A nanobody against the peptidase C51 domain of SsaALP

The target is the peptidase C51 domain of SsaALP, a probable autolysin from Staphylococcus aureus. Its site spans a helix, several strands and a loop.

Target sequence: TPTATTGSNGNASSFNHQNLYTAGQCTWYVFDRRAQAGSPISTYWSDAKYWAGNAANDGYQVNNTPSVGSIMQSTPGPYGHVAYVERVNGDGSILISEMNYTYGPYNMNYRTIPASEVSSYAFIH

Starting nanobody: QLQLVESGGGLVQAGGSMRLSCAASRNVADYDVGWHRQAPGKQRELVAKIYLRFINYADSVKGRFTISRDNTKNTVYLQMNSLKVEDTAVYYCAAFDPSREERYWGQGTQVTVSS

In silico complex, binder last:
Amino acid sequence: TPTATTGSNGNASSFNHQNLYTAGQCTWYVFDRRAQAGSPISTYWSDAKYWAGNAANDGYQVNNTPSVGSIMQSTPGPYGHVAYVERVNGDGSILISEMNYTYGPYNMNYRTIPASEVSSYAFIH
Amino acid sequence: QLQLVESGGGLVQAGGSMRLSCAASRNVADYDVGWHRQAPGKQRELVAKIYLRFINYADSVKGRFTISRDNTKNTVYLQMNSLKVEDTAVYYCAAFDPSREERYWGQGTQVTVSS
């Protein structure tokens, strides 16, 4: 499958002051984490459940295959959830970082997603 | 291997201040580095951590403790103000490299807050 061209990347420091996602939420964290990695994204993708569709509309590659730096999106619940992929392991499992998943707003945590579950999520590159 | 050495612990009166240091044997700028504590009979709990520009504090220490780091010295600090008897614990430095999924612990330093 051909790789889509990602959108324009801005300077990570310039995007910190333009983060319009609700502070302390998963979307807010992932926006800043992507900016820090040099792979900025839109601040206008709304609730996490809409991110894969909105990212695709903005020209980002979206599929079910993780890469380091990609965004894992899940859709359960009223708002969905997004996380940042920190590592892809040789067995197909991934380590993600996220906010507001286990410990409430502003609280970052890590999870290992087993290889058997990875294909059930969307990844925004 | 990464080694972490804590220092700065000791006895302090309630209301006082103390600064802990964690010296790393090599550069940890890209690591998730933080402080955990374990009081007698309790589970080890996160106190504060810093990863890139993200800082987290336990609710019980917000406003009283400040984590900071000096990457030129490979050292992470925990400034503890307005100390309470409840802060008495062994404090451990921990570093996590998410790119390799590797975790390292120091030996711990005792902090004792007397009334």
């Amino acid at each position: 499958t051909p790789t889509a061209t990602t959108g324009s990347n801005g300077n990570a420091s310039s995007f910190n002051h333009q983060n319009l996602y609700t502070a302390g939420q998963c979307t807010w964290y992932v926006f800043d984490r992507r900016a820090q990695a040099g792979s900025p994204i839109s601040t206008y993708w709304s609730d996490a459940k809409y991110w894969a569709g909105n990212a695709a509309n903005d020209g980002y590659q979206v599929n079910n295959t993780p890469s380091v730096g990609s965004i894992m999106q899940s859709t359960p619940g009223p708002y969905g959830h997004v996380a940042y992929v920190e590592r892809v392991n040789g067995d197909g499992s991934i380590l993600i970082s996220e906010m507001n998943y286990t410990y409430g707003p502003y609280n970052m945590n890590y999870r290992t997603i087993p290889a058997s579950e990875v294909s059930s999520y969307a990844f925004i590159h | 291997q990464l080694q972490l050495v804590e220092s700065g612990g000791g006895l302090v009166q309630a209301g006082g201040s103390m600064r802990l240091s964690c010296a790393a044997s090599r550069n940890v700028a890209d690591y998730d580095v933080g402080w955990h504590r374990q009081a007698p009979g309790k589970q080890r709990e996160l106190v504060a951590k810093i990863y890139l520009r993200f800082i987290n504090y336990a609710d019980s220490v917000k406003g009283r403790f400040t984590i900071s780091r000096d990457n030129t010295k490979n050292t992470v600090y925990l400034q503890m103000n307005s100390l309470k008897v409840e802060d008495t614990a062994v404090y451990y430095c921990a570093a996590f490299d998410p790119s390799r999924e590797e975790r390292y612990w120091g030996q711990g330093t005792q902090v004792t807050v007397s009334s």

The target's helix presents Y29, D32, R33 and Q36, while its strands contribute charged E86 and R87 along with L95, M108 and Y110. Numbering is sequential along each chain and follows no antibody scheme. All structures and binding outcomes here are computed predictions, not measurements. Each trial modifies the best design so far, called the reference.

Trial 1. The variant with Y to D at position 51, in CDR2, is predicted to bind far worse. Binder Y51 hydrogen-bonds to target R33 and E86 and packs against E86 and M108. Aspartate yields no reliable pose, plausibly because it shortens the reach and brings negative charge near target E86.

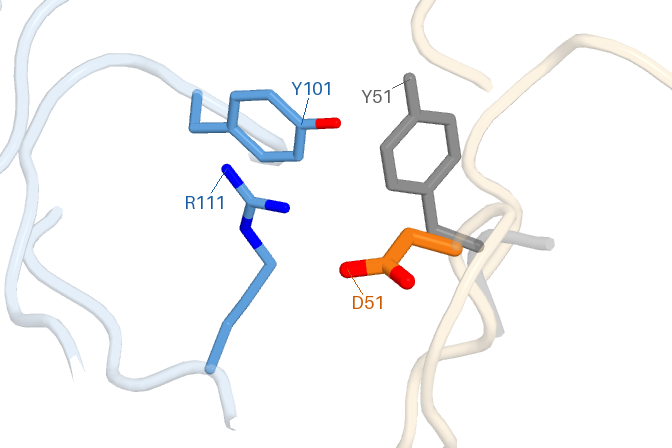
Y to D at position 51, with the old binder laid onto the new pose, the old side chain gray, the new one orange and target Y101 and R111 blue. Throughout, dashed lines are the polar contacts of just the one model drawn; some don't hold up in repeat predictions, and the text doesn't count them.

Trial 2. When it comes to F to W at position 54, in CDR2, predicted binding gets better. Both rings lie against Y29, D32 and R33 of the target helix. The partners are unchanged, so the gain may come from the larger indole covering them more fully. This variant becomes the reference.

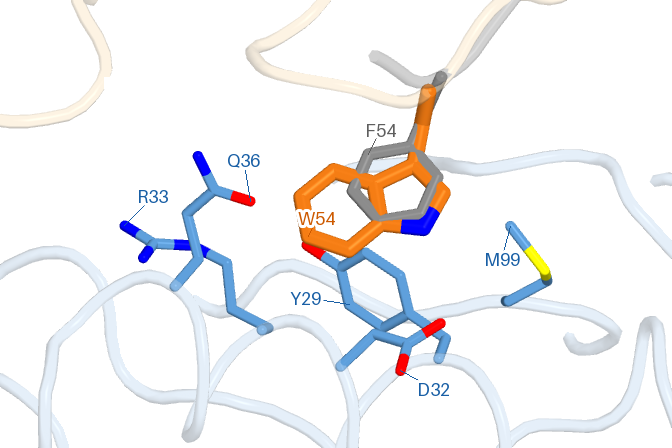
F to W at position 54, with target Y29, D32, R33, Q36 and M99.

Trial 3. The prediction for W to D at position 54 is greatly impaired binding. The ring that covers target Y29, D32 and R33 is gone, and no dependable pose emerges. A small carboxylate offers little packing surface and may be repelled by target D32.

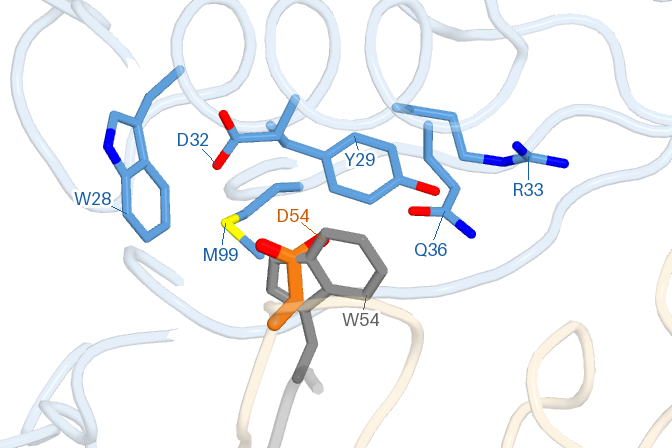
W to D at position 54, with target W28, Y29, D32 and R33.

Trial 4. The variant with R to Q at position 53, in CDR2, is expected to bind better. Binder R53 hydrogen-bonds to target N16 in the starting design, but in the reference it only grazes target Q36. Glutamine brushes target D32 and Q36, contacts too light to explain the gain. Q53 joins W54 in the reference.

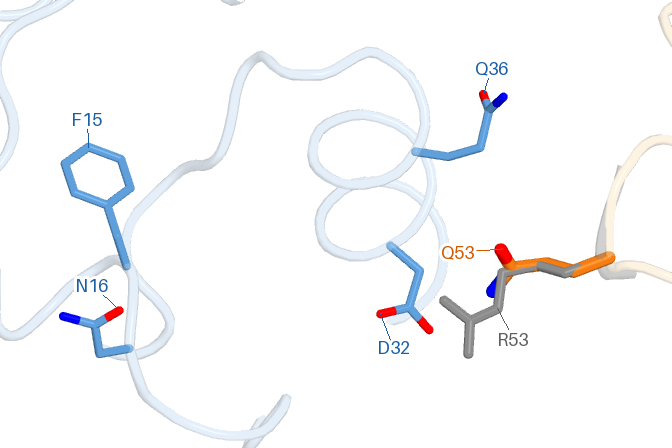
R to Q at position 53, with target F15, N16, D32 and Q36.

Trial 5. With L to I at position 52, in CDR2, modelled binding gets better. Either isomer rests against target R33 and Q36. Binder N56, however, moves its hydrogen bond from the backbone of target Y106 to that of M108 and gains packing against target N107, while binder E101 loses a hydrogen bond to target T112. Isoleucine branches closer to the backbone and may seat the loop more favorably. I52 is carried forward.

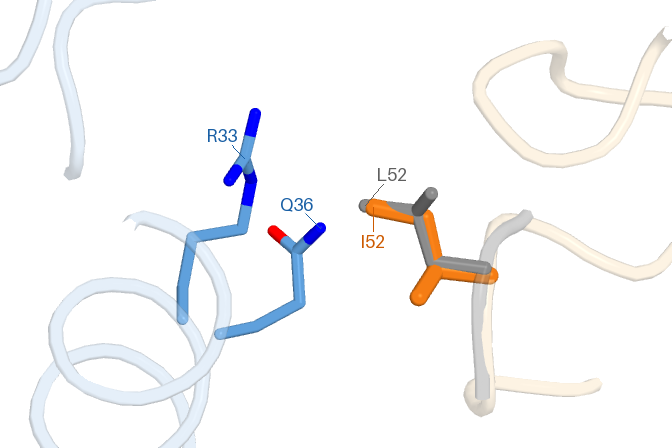
L to I at position 52, with target R33 and Q36.

Trial 6. The computed result for W to Y at position 54 is severely impaired binding. In the current reference, binder W54 reaches target M99 and M108 as well as Y29, D32 and R33. Tyrosine gives no trustworthy pose, which suggests that its smaller, hydroxyl-tipped ring cannot fill this patch.

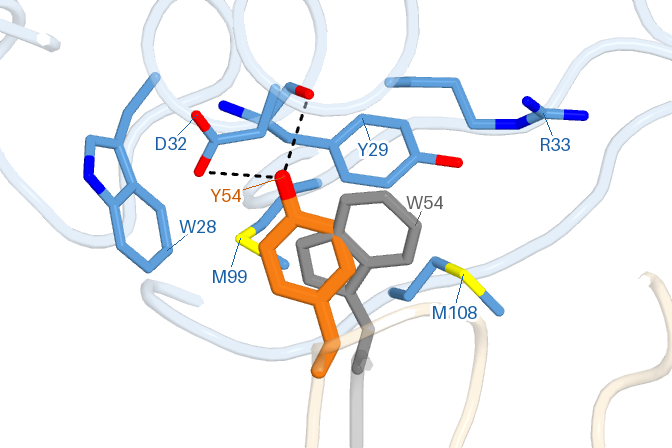
W to Y at position 54, with target Y29, D32, R33, M99 and M108.

Trial 7. The variant with I to N at position 52 is predicted to bind worse. Asparagine stays against target Q36 and hydrogen-bonds to it, but gives up isoleucine's contact with target R33. Binder Y51 also stops packing against target E86. New hydrogen bonds from binder Q53 to target D32 and binder E101 to target T112 apparently do not repay the lost packing.

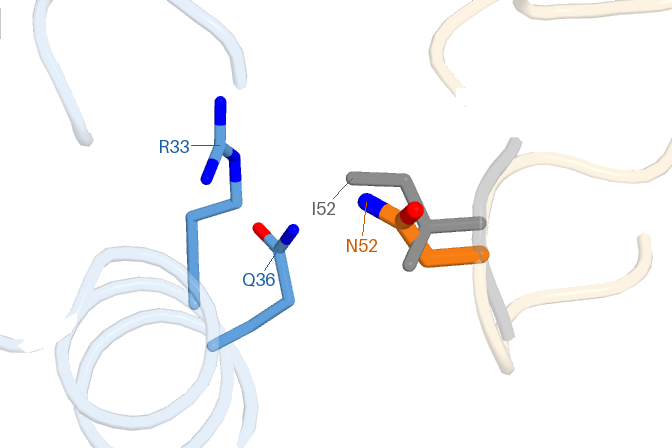
I to N at position 52, with target R33 and Q36.

Trial 8. When it comes to F to Y at position 96, in CDR3, predicted binding gets worse. Phenylalanine sits against target L95 and Y110, whereas tyrosine keeps Y110 and trades L95 for a hydrogen bond to target R87. That arginine also switches from the backbone of binder S99 to those of P98 and R100. The hydroxyl may draw the ring away from a useful nonpolar contact.

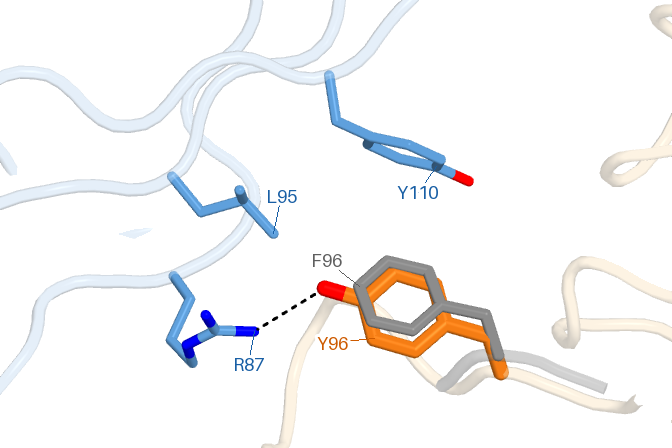
F to Y at position 96, with target R87, L95 and Y110.

Trial 9. The prediction for Y to R at position 51 is impaired binding. Arginine keeps the packing against target M108, forms a salt bridge with E86 and hydrogen-bonds to Y110. It also puts positive charge beside target R33, where tyrosine makes a hydrogen bond. That repulsion may outweigh the gains, and a neutral side chain seems better suited between opposite charges.

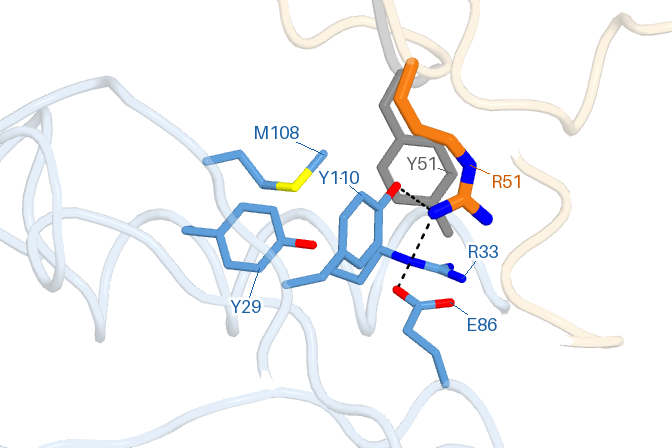
Y to R at position 51, with target R33, E86, M108 and Y110.

Trial 10. The variant with W to F at position 54 is expected to bind far worse. Phenylalanine still covers target Y29, D32 and R33 but misses M99 and M108. Binder N56 also leaves target N107 and returns its hydrogen bond to the backbone of target Y106. The indole's value here appears to lie in spanning both the helix and the methionines.

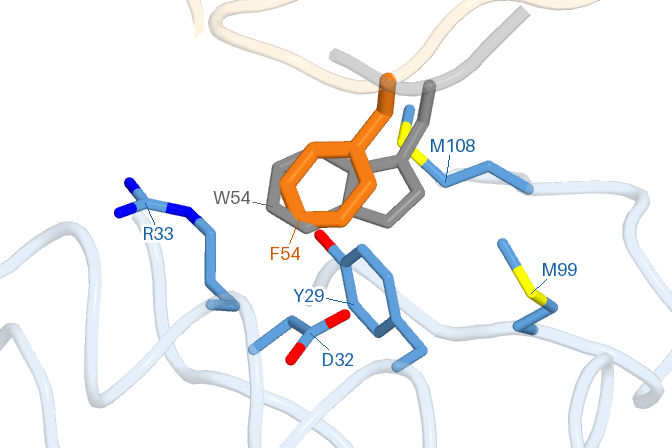
W to F at position 54, with target Y29, D32, R33, M99 and M108.

Trial 11. With D to F at position 32, in the binder's CDR1, modelled binding gets much worse. The aspartate both hydrogen-bonds to target Y110 and rests against it. Phenylalanine contacts target M108 and Y110 but cannot make that bond, and binder P98 loses its packing against target E86 and Y110. Although binder K49 gains contact with target M108, the ring may crowd out CDR3.

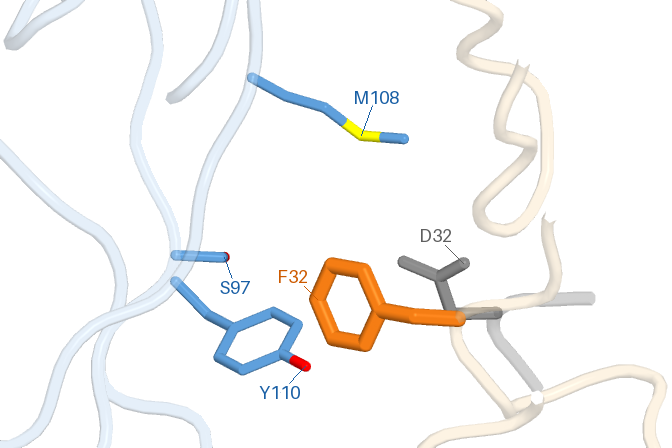
D to F at binder position 32, with target S97, M108 and Y110.

Trial 12. The computed result for S to Y at position 99, in CDR3, is impaired binding. The serine's backbone hydrogen-bonds to target R87. Tyrosine instead reaches target V68, while binder P98 takes over the backbone bond and loses its packing against target E86. The bulky ring seems to shift the loop at a net cost.

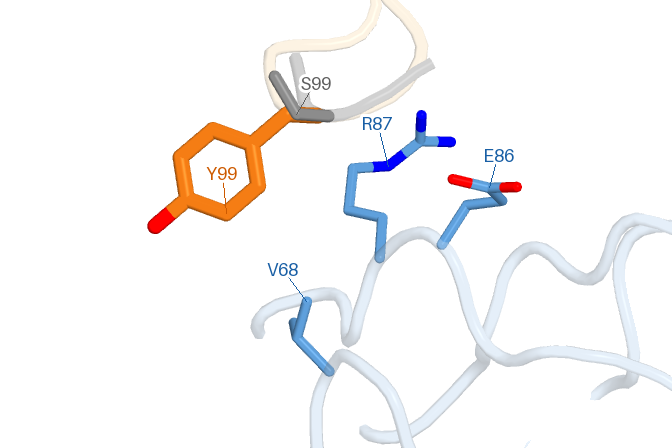
S to Y at position 99, with target V68, E86 and R87.

Trial 13. The variant with I to S at position 52 is predicted to bind worse. Serine hydrogen-bonds to target Q36 but loses isoleucine's packing against R33 and Q36. Neighboring binder residues gain contacts with the helix, yet binder Y51 loses both its hydrogen bond and its packing with target E86. As with asparagine, a polar replacement appears to unsettle Y51.

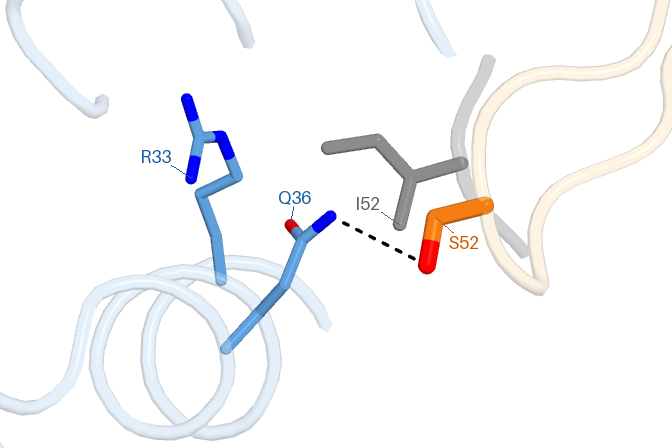
I to S at position 52, with target R33 and Q36.

Trial 14. When it comes to P to Y at position 98, in CDR3, predicted binding gets far worse. Proline fits against target E86 and Y110, and the tyrosine variant cannot be placed with confidence. Added bulk, loss of proline's backbone constraint, or both could be responsible.

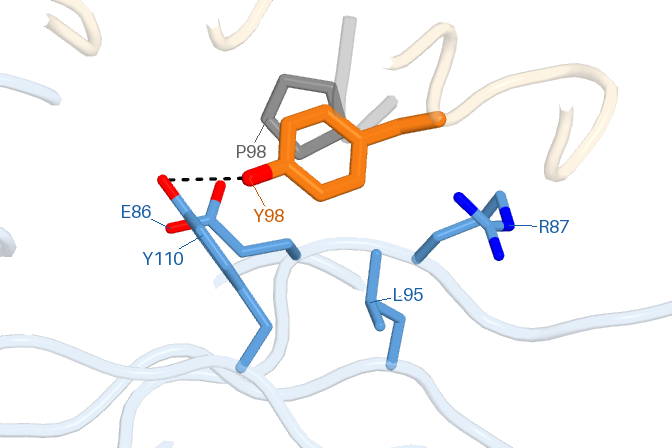
P to Y at position 98, with target E86, R87, L95 and Y110.

Trial 15. The prediction for D to Y at position 32 is greatly impaired binding. Tyrosine could in principle replace the aspartate's hydrogen bond to target Y110, but no reliable pose results. Taken with phenylalanine, this suggests that a large ring fits poorly here.

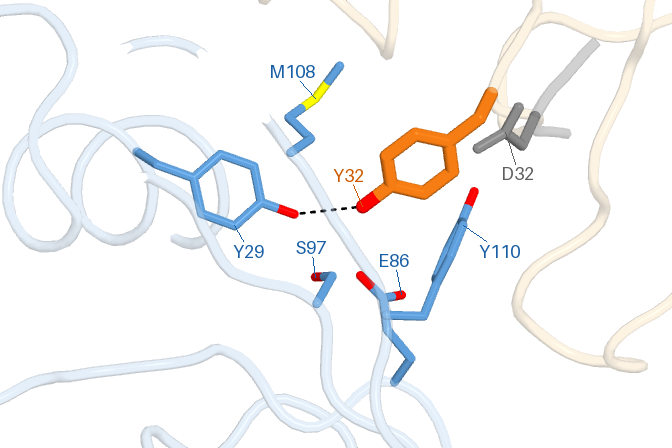
D to Y at binder position 32, with target Y29, E86, S97, M108 and Y110.

Trial 16. The variant with P to H at position 98 is expected to bind far worse. Histidine is smaller than tyrosine, yet it too leaves the pose uncertain. The contact with target E86 and Y110 may depend on proline's compact, rigid shape.

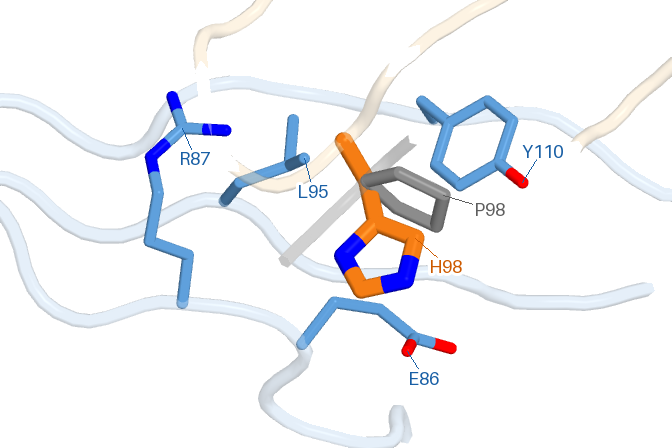
P to H at position 98, with target E86, R87, L95 and Y110.

Trial 17. With W to L at position 54, modelled binding gets much worse, and no convincing pose is found. Leucine is hydrophobic but lacks the broad, flat face that tryptophan lays across the target's helix and methionines. Hydrophobicity alone seems insufficient.

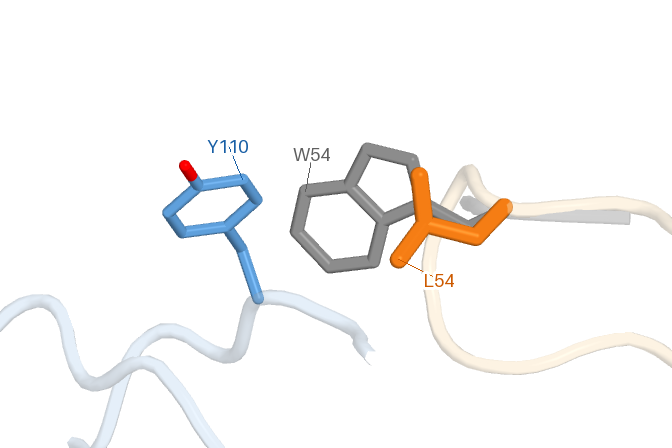
W to L at position 54, with the old binder laid onto the new pose and target Y110 drawn.

Trial 18. The computed result for W to D at position 54, now alongside binder I52 and Q53, is severely impaired binding. As in trial 3, there is no dependable pose. The neighboring replacements apparently cannot make up for losing the indole's packing.

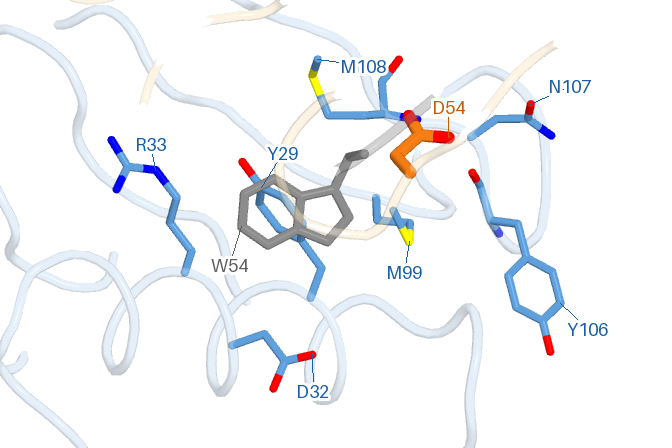
W to D at position 54, with target Y29, D32, R33, M99 and M108.

Trial 19. The variant with K to Y at position 49, in CDR2, is predicted to bind far worse. Lysine only skims target M108, whereas tyrosine presses against it and hydrogen-bonds to its backbone. Meanwhile binder W54, N56 and P98 lose their packing against target M99, N107 and E86, respectively. The closer local contact may push the wider interface out of position.

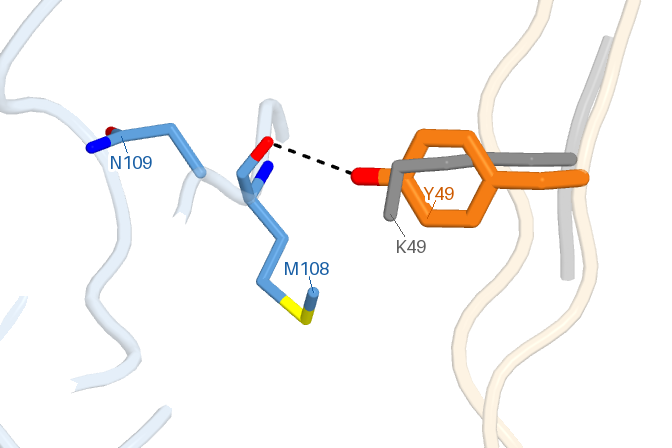
K to Y at position 49, with target M108 and N109.

The best design is the reference from trial 5, which carries L to I at position 52, R to Q at position 53 and F to W at position 54. It is predicted to bind far better than the starting nanobody, with moderate confidence in the modelled interface.

Final nanobody: QLQLVESGGGLVQAGGSMRLSCAASRNVADYDVGWHRQAPGKQRELVAKIYIQWINYADSVKGRFTISRDNTKNTVYLQMNSLKVEDTAVYYCAAFDPSREERYWGQGTQVTVSS

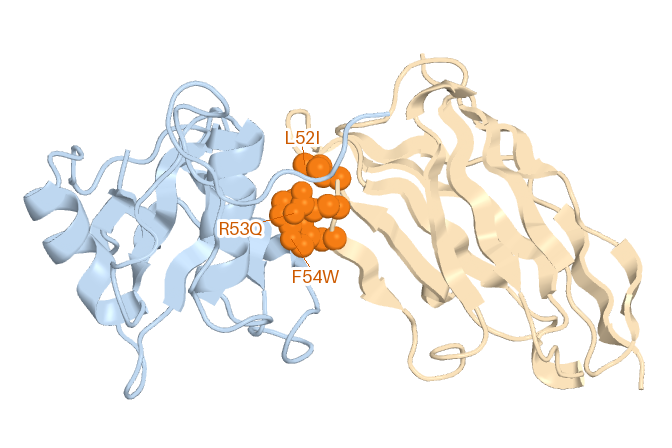
The whole final complex, with the target pale blue, the binder pale orange and the side chains that differ from the start as orange spheres.

The predictions favor a CDR2 built around tryptophan at position 54, whose broad ring spans target Y29, D32, R33, M99 and M108. Every smaller replacement tried there fares far worse. Position 51 suits a neutral tyrosine that bonds to both target R33 and E86, and position 52 suits a branched nonpolar side chain, with isoleucine ahead of leucine. Glutamine is preferred to arginine at position 53, for reasons the contacts leave open. Binder N56 adds a bond to the backbone of target M108, though it is never varied.

Around target Y110, the predictions favor keeping the binder's small hydrogen-bonding D32, nonpolar F96 and compact P98, with S99 offering its backbone to target R87. They disfavor charge at binder position 51, small polar residues at 52, a ring hydroxyl at 96 and aromatic rings at 32, 49, 98 or 99. Across these trials, a new hydrogen bond or salt bridge is no assurance of better predicted binding when existing packing is lost along the way.